# Nanobody replacements against a YCII-related domain-containing protein

The target was a YCII-related domain-containing protein.

Target sequence: MKYLILMHVDPEVLESLSAEQQQAIGAGHEAFMAKTTETGEMLSTHALGAPSQSKVVRSRNGKPETVDGPFAETKEFMGGYYLLDVESEERAIELAGEIPDASIDGLALEIRPVMFSAGADI

Starting nanobody, numbered sequentially along the chain: QLQLVESGGGLVQPGGSLRLSCEASGFTISDYNMGWYRQAPGKQRELVAFIFIIFMMKYADSVKGRFTISRDNAKNTVYLQMNSLRPEDTAIYYCAADITVRGGYYLYWGKGTPVTVSS

Modelled complex:
Amino acid sequence: MKYLILMHVDPEVLESLSAEQQQAIGAGHEAFMAKTTETGEMLSTHALGAPSQSKVVRSRNGKPETVDGPFAETKEFMGGYYLLDVESEERAIELAGEIPDASIDGLALEIRPVMFSAGADI
Amino acid sequence: QLQLVESGGGLVQPGGSLRLSCEASGFTISDYNMGWYRQAPGKQRELVAFIFIIFMMKYADSVKGRFTISRDNAKNTVYLQMNSLRPEDTAIYYCAADITVRGGYYLYWGKGTPVTVSS
């Protein structure tokens, strides 16, 4: 079963982290990727640019229009994700708790089931 | 006006250490993925280290465990701590920002700082 684990970040929390905390987060992500790759549970992961780098395409009078992001002006933004293939929702929740963000006040992980997949890498 | 200014390069003996700095102006580094690349004479430019907004980090295998990338958002500066330096680390080191520029998504480069590791 596939789950998308979204990493929601508060920019103020990120700006407050010490160099030691930054290194611990980096090491924690590397360890998580290594573990889940070895078990075959990790399908992909991506770190995204900030919302200020985004573009939004939406319809205006039936025509596509491009404007600068962010899509929604919120305190938190989605900074990246993991796509996992796991045997249960309970396993997805367990693995999300091992991502370093789960142990940092002000950061959050949202677990979304994947209901449809298409593409070359299934 | 966007600008990346590298400093801290120089001549160092094998086994020594250097700290490279990259001060950004015209943008806030916390909004971008940042990194270091290097180019030795006659070689292609290669990734050394990259730090993502979410503090995921990527290192070239040749520097893993010896080099550390970090950022100080208050100083708008990215660092590369280089320990246990080897002659094969000799190169020009470039700061890069993963920034959107007109017409697409490109790496924005600094001018580089030379590092020489020799006896």
């Amino acid at each position: 079963m596939k789950y998308l684990i979204l990493m929601h970040v508060d920019p103020e929390v990120l700006e407050s982290l010490s160099a030691e905390q930054q290194q611990a987060i980096g090491a924690g992500h590397e360890a998580f990727m290594a573990k889940t790759t070895e078990t075959g549970e990790m399908l992909s992961t991506h770190a995204l640019g900030a919302p200020s780098q985004s573009k939004v395409v939406r319809s205006r009078n039936g025509k596509p229009e491009t404007v600068d992001g962010p899509f929604a002006e919120t305190k938190e933004f989605m900074g990246g994700y993991y796509l996992l293939d796991v045997e249960s929702e309970e396993r997805a929740i367990e693995l999300a708790g091992e991502i370093p963000d789960a142990s940092i006040d002000g950061l959050a992980l949202e677990i979304r089931p994947v209901m449809f997949s298409a593409g070359a890498d299934i | 006006q966007l600008q990346l200014v590298e400093s801290g390069g120089g001549l160092v003996q094998p086994g020594g250490s250097l700290r490279l700095s990259c001060e950004a102006s015209g943008f806030t580094i916390s909004d971008y993925n940042m990194g270091w690349y290097r180019q030795a004479p006659g070689k292609q430019r290669e990734l050394v280290a990259f730090i993502f907004i979410i503090f995921m980090m990527k290192y070239a295998d040749s520097v893993k465990g010896r080099f550390t990338i970090s950022r100080d958002n208050a100083k708008n500066t990215v660092y590369l701590q280089m320990n246990s330096l080897r002659p094969e680390d000799t190169a020009i080191y470039y700061c890069a920002a993963d920034i959107t520029v007109r017409g697409g998504y490109y790496l924005y480069w600094g001018k580089g700082t030379p590092v020489t590791v020799s006896s």

All structures and binding outcomes here were computed, not measured.

## Trial 1: I54W

Binder Ile54, in CDR2, lay against the target's strand residues Met7, Ala47 and Gly79. I54W was annotated as reducing predicted affinity, and the starting design remained the running best. The variant could not be placed reliably, perhaps because an indole was too bulky for this site.

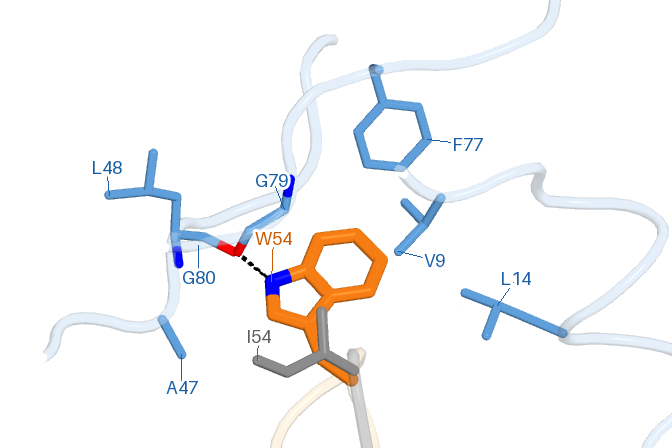
I54W, with the old side chain in gray, the new one in orange, and target residues including Val9, Ala47 and Gly79 in blue. Dashes in these pictures mark polar contacts in a single prediction; only those that persist from model to model count as bonds in the text.

## Trial 2: M56Q and D98H

Binder Met56 (CDR2) touched target His29 and Met33, while the backbone of Asp98 (CDR3) hydrogen-bonded to target Gln53. The prediction made this pair a loser against the running best. No dependable complex emerged. A polar amide may have been a poor substitute for methionine, although neither replacement was tested alone.

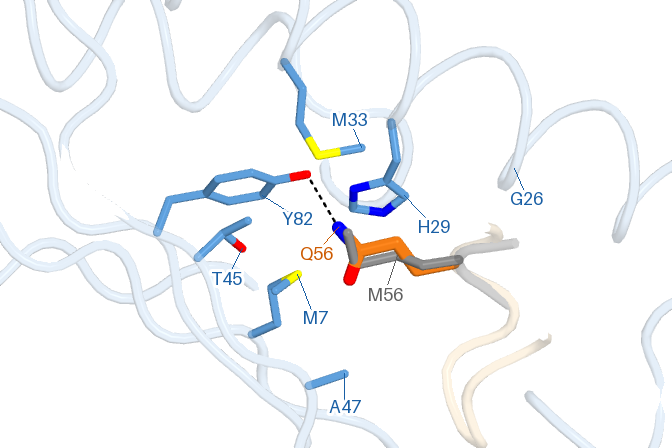
M56Q near target Met7, His29, Met33 and Tyr82.

## Trial 3: M57G

Binder Met57, in CDR2, rested on the target's helical Gln22 and Gln23. With M57G, the binder was predicted to hold the target more loosely than the running best. Its placement was uncertain. Glycine removed the side chain and may also have made the loop too flexible.

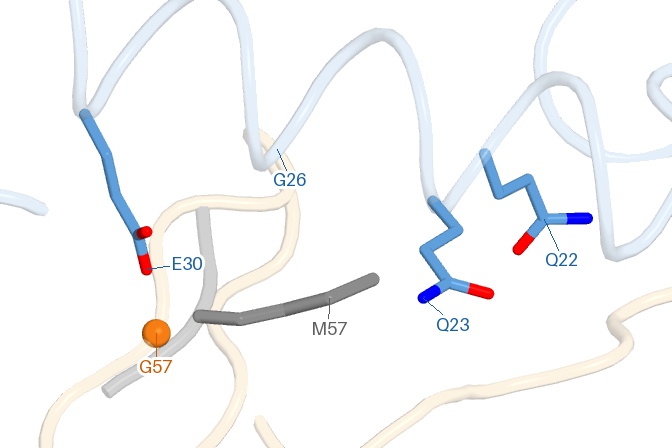
M57G near target Gln22, Gln23, Gly26 and Glu30.

## Trial 4: F55N and M56H

Binder Phe55, in CDR2, sat among target Leu14, Leu17, Gln22 and Ile25 and shared a backbone hydrogen bond with Gly26. Binder Met56 touched target His29 and Met33. These replacements produced weaker predicted binding than the running best, with no trustworthy binding geometry. Making two hydrophobic neighbors polar probably cost nonpolar packing.

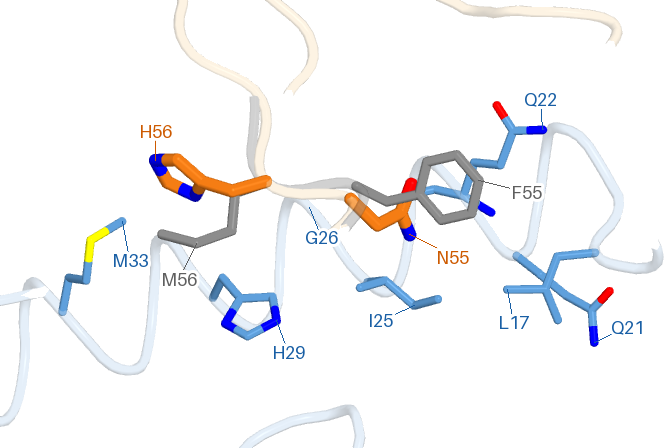
F55N and M56H, overlaid on the earlier design's pose, near target Leu17, Ile25, His29 and Met33.

## Trial 5: I53V and D98L

Binder Ile53, in CDR2, contacted target Gly49, Ala50 and Phe77, and the binder's Asp98 backbone bonded to target Gln53. The computed result was essentially no change from the running best, which was retained.

Val53 only grazed target Leu14, Leu48 and Phe77, and Leu98 brushed Gln53. Binder Phe55 also lost its bond to target Gly26. These sparser contacts did not explain the level outcome.

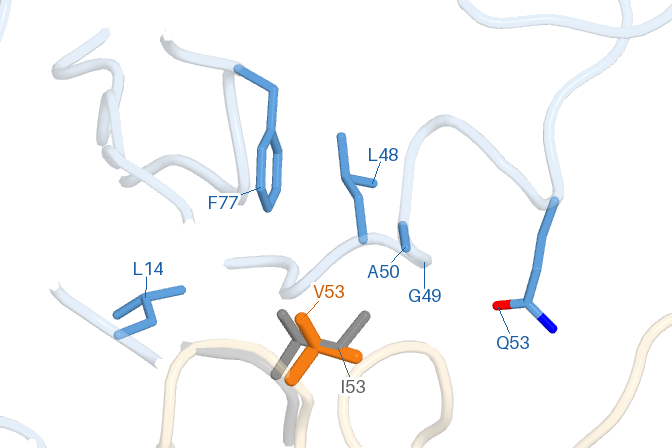
I53V near target Leu14, Gly49, Ala50 and Phe77.

## Trial 6: M56Y and M57Q

Both binder methionines met helical target residues: Met56 touched His29 and Met33, and Met57 touched Gln22 and Gln23. In the prediction, the pair appeared to compromise binding and was dropped. The modelled complex was unreliable. Tyrosine's rigid bulk, glutamine's polarity or both may have suited this surface less well than flexible, nonpolar methionine.

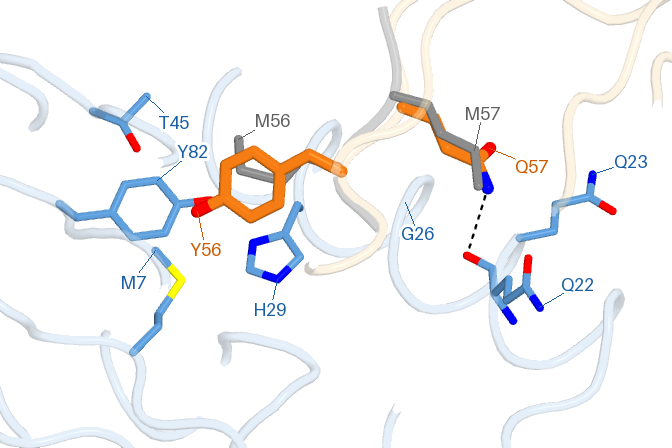
M56Y and M57Q near target Gln22, Gln23, His29 and Tyr82.

## Trial 7: I99V

Binder Ile99, in CDR3, made only glancing contact with target Gln53. I99V was annotated as enhancing predicted affinity, and the variant became the running best.

Val99 touched Gln53 just as lightly, but that target residue gained a hydrogen bond from the backbone of binder Asp31 and packing from binder Thr100. The smaller side chain may have let CDR1 and CDR3 settle closer.

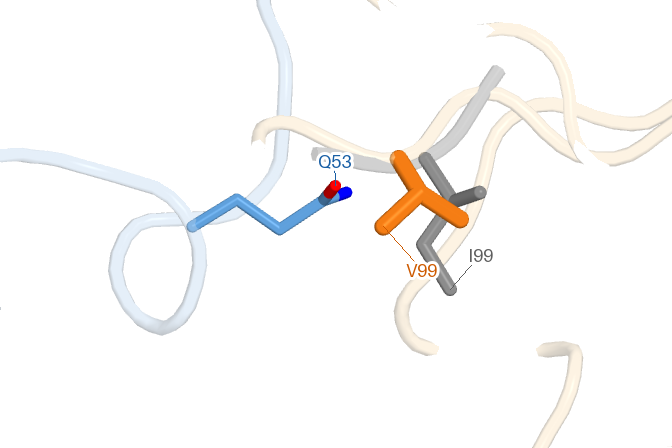
I99V beside target Gln53.

## Trial 8: L107D

Binder Leu107, in CDR3, had no persistent contact with the target. The prediction put L107D at about neutral, and it was not carried forward. Asp107 also stayed clear of the target, which probably made its charge tolerable, although binder Thr100 lost its packing against target Gln53.

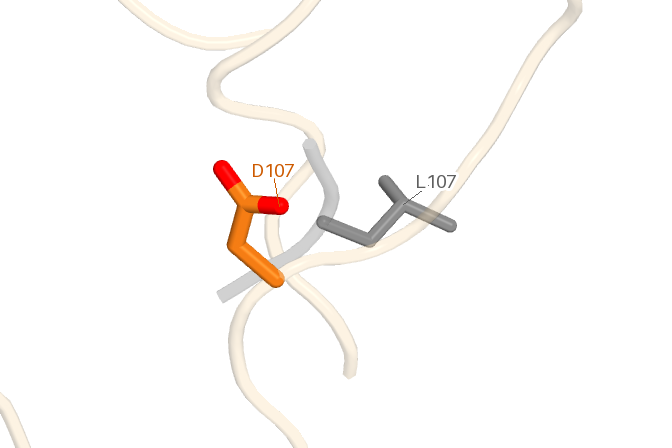
L107D, with no target residue close enough to draw.

## Trial 9: F52P and I53W

In the running best's CDR2, Phe52 touched target Ala47, and Ile53 touched target Ala50 and Phe77. With both replacements, the binder was predicted to bind far more tightly. It became the running best, with I99V retained.

Pro52 kept the Ala47 contact, while Trp53 spread across target Val9, Pro11, Leu14, Gly49, Ala50, Pro51, Phe77 and Gly79. Binder Asp31 gained a hydrogen bond to target Ser52, and binder Ile54 and Met56 reached target Val9 and Met7, respectively. Binder Tyr32, Met56 and Met57 gave up their respective packing against target Gln53, Met33 and Gln23.

The indole plausibly covered a broad nonpolar patch while proline shaped the loop, but their contributions were not separated.

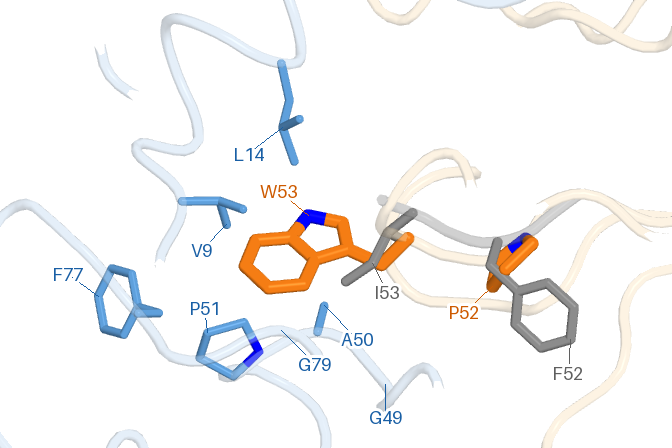
F52P and I53W near target Val9, Leu14, Pro51 and Phe77.

## Trial 10: D31A and Y32N

In CDR1, binder Asp31 hydrogen-bonded to target Ser52 and, through its backbone, to Gln53, which binder Tyr32 brushed. The pair produced much weaker predicted binding than the running best.

Ala31 merely skimmed target Ala50 and Ser52, and Asn32 grazed Gln53. Packing was lost between binder Ile54 and target Met7, and between binder Ser70 and target Ala19. New hydrogen bonds, from binder Ser30 to target Glu15 and from Trp53 to the target backbone at Leu48 and Gly49, apparently did not compensate. Losing Asp31's polar anchoring may have contributed.

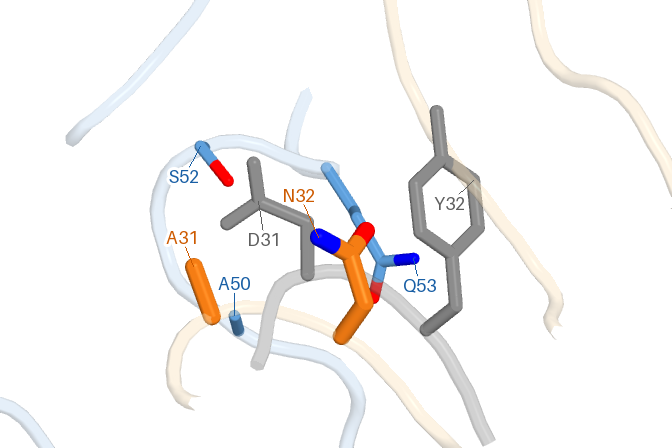
D31A and Y32N near target Ala50, Ser52 and Gln53.

## Trial 11: P52E and F55P

Binder Pro52 lay against target Ala47, and Phe55 against target Leu14, Leu17, Gln22 and Ile25. The computed result was a large regression from the running best, with no credible placement. Glutamate may have brought charge to a nonpolar surface, while proline at 55 removed an aromatic ring and could have distorted the backbone.

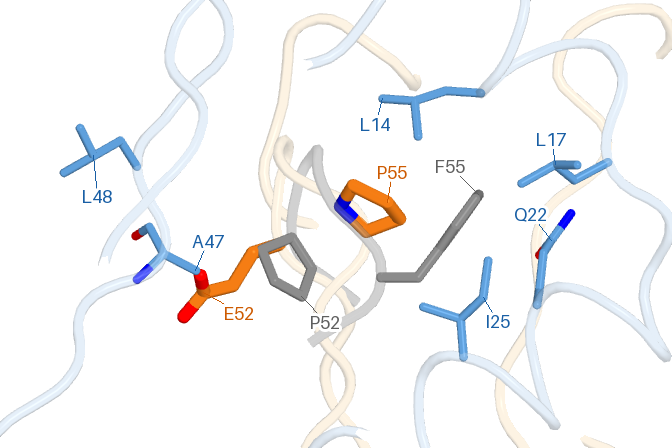
P52E and F55P, overlaid on the earlier design's pose, near target Leu14, Leu17, Ile25 and Ala47.

## Trial 12: F55Y and M56H

Binder Phe55 occupied the same helical patch, and Met56 now contacted target Met7, His29, Ala47 and Tyr82. In the prediction, the pair appeared to compromise binding severely and was dropped. No convincing complex formed. As in trial 4, polar groups may have been unwelcome here, though M56H was present both times, leaving tyrosine's own effect unknown.

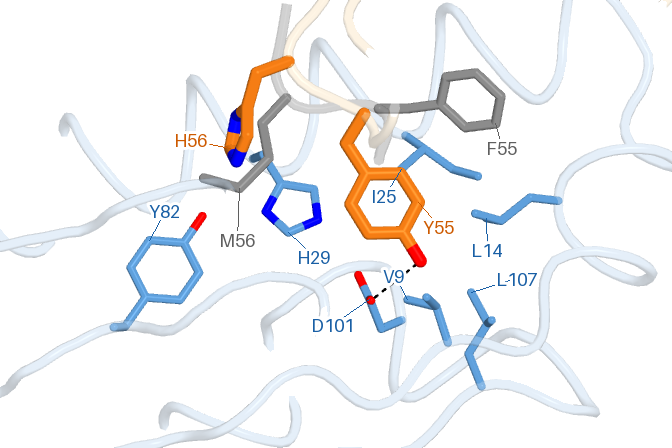
F55Y and M56H near target Leu14, Ile25, His29 and Tyr82.

## Trial 13: P52M and W53A

Binder Pro52 touched target Ala47, and Trp53 covered the target patch that included Val9, Pro51 and Phe77. The pair was annotated as sharply reducing predicted affinity relative to the running best. The binder's position was unresolved. Alanine probably left the patch uncovered, and methionine may have relaxed the loop.

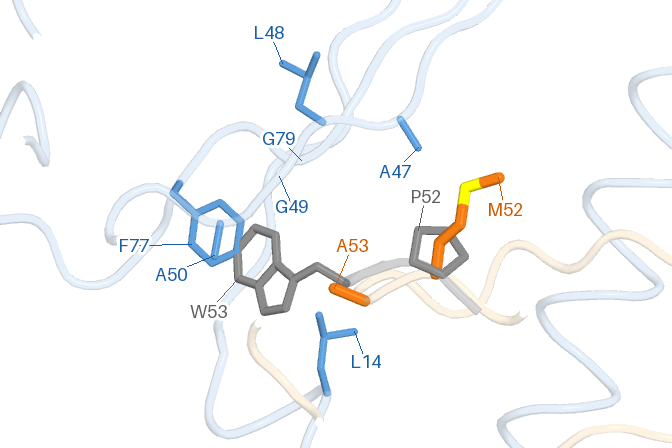
P52M and W53A near target Leu14, Ala47, Ala50 and Phe77.

## Trial 14: R102S

Binder Arg102, in CDR3, made no lasting target contact. R102S came out roughly neutral for predicted binding, so the running best kept arginine. Ser102 did not engage the target either, which probably explained why losing the charge mattered little.

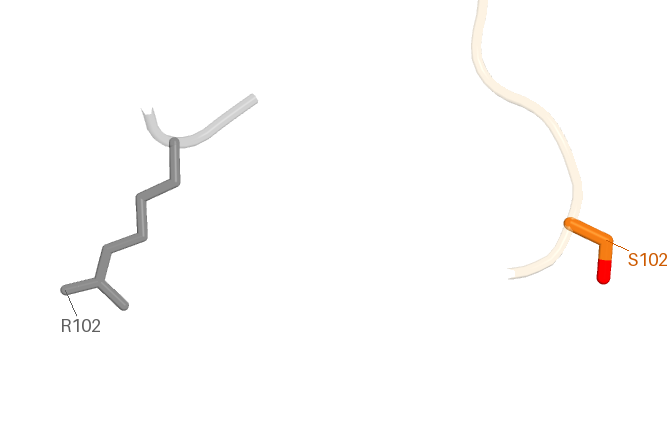
R102S, with the old binder overlaid on the new pose and no target residue near enough to draw.

## Trial 15: D98E and L107D

Neither Asp98 nor Leu107, both in the running best's CDR3, consistently touched the target. With these replacements, the binder was predicted to bind more tightly, and it became the running best.

Glu98 and Asp107 also lacked stable target contacts, so the interface did not explain the gain. L107D had been neutral in trial 8, but on a different background, so D98E alone could not be credited.

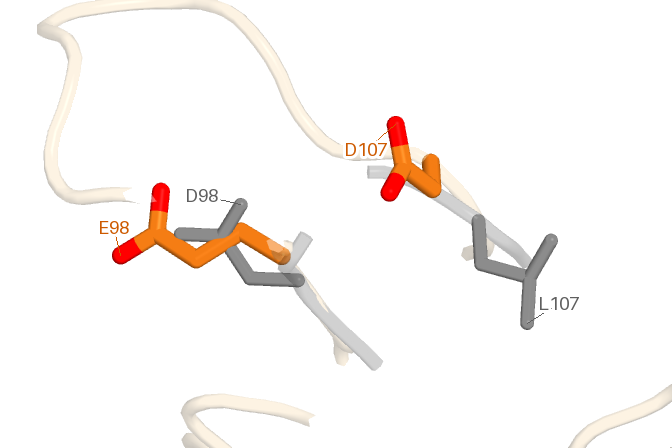
D98E and L107D, with no target residue within drawing range.

## Trial 16: I54Y and V99H

Binder Ile54 nestled against target Met7, Val9, Ala47 and Gly79, and Val99 lightly touched target Gln53. The pair produced far weaker predicted binding than the running best.

Tyr54 contacted target Met7, Val9, Leu14 and Gly79 and hydrogen-bonded to target Asp101. His99 packed against Gln53 and bonded to it through its own backbone. Binder Ser30, Asp31 and Trp53 gained other contacts, but Asp31, Pro52 and Trp53 lost their respective packing against target Gln53, Ala47 and Pro11. Consistent with trial 1, a large ring at 54 may have displaced its neighbors, although V99H could also have contributed.

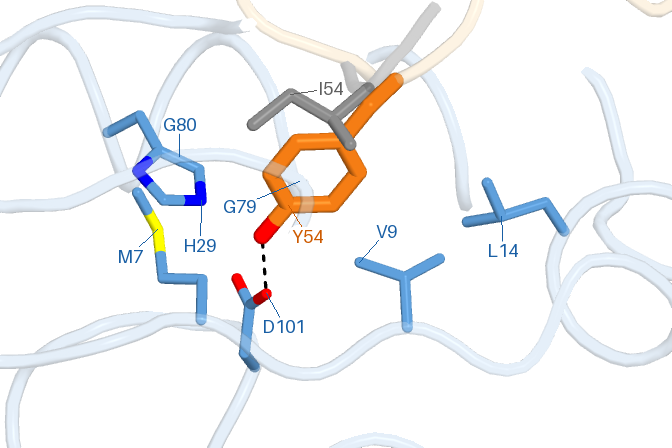
I54Y near target Met7, Val9, Leu14 and Asp101.

## The overall best design

The design from trial 15 carried F52P, I53W, D98E, I99V and L107D. It had a confidently modelled interface and was predicted to bind far better than the start.

Its sequence: QLQLVESGGGLVQPGGSLRLSCEASGFTISDYNMGWYRQAPGKQRELVAFIPWIFMMKYADSVKGRFTISRDNAKNTVYLQMNSLRPEDTAIYYCAAEVTVRGGYYDYWGKGTPVTVSS

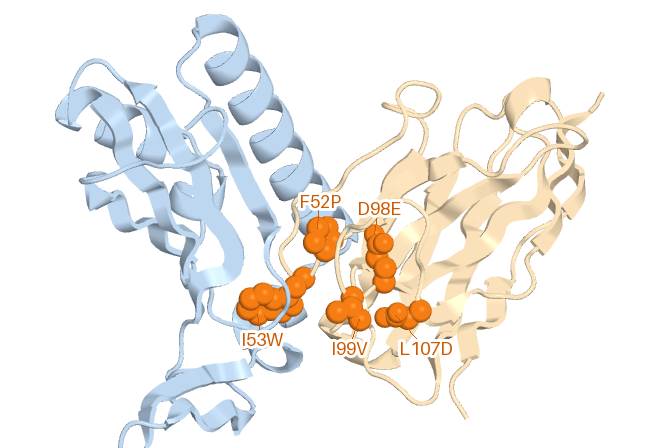
The whole final complex, with the target in pale blue, the binder in pale orange and side chains that differ from the start as orange spheres.

## What the predictions favored

The predictions favored a hydrophobic binder CDR2. This meant proline at 52 paired with tryptophan at 53, compact isoleucine at 54 against the target's strands, phenylalanine at 55 by target Leu14, Leu17 and Ile25, and flexible methionines at 56 and 57.

Polar contacts surrounded this core, including those of binder Asp31 with target Ser52 and Gln53. Binder Tyr59, Arg71 and Asn73 hydrogen-bonded to target Gln23, Gln22 and Glu15, respectively, and Lys64 formed a salt bridge with target Glu30, though these four were never varied. CDR3 was more permissive, with valine favored at 99 and Glu98 and Asp107 favored together.

The changes to avoid, on these predictions, were large rings at 54 and glycine at 57. Paired replacements also argued against shrinking Trp53, adding polarity or charge to CDR2, and replacing Asp31 and Tyr32, even when new hydrogen bonds appeared elsewhere.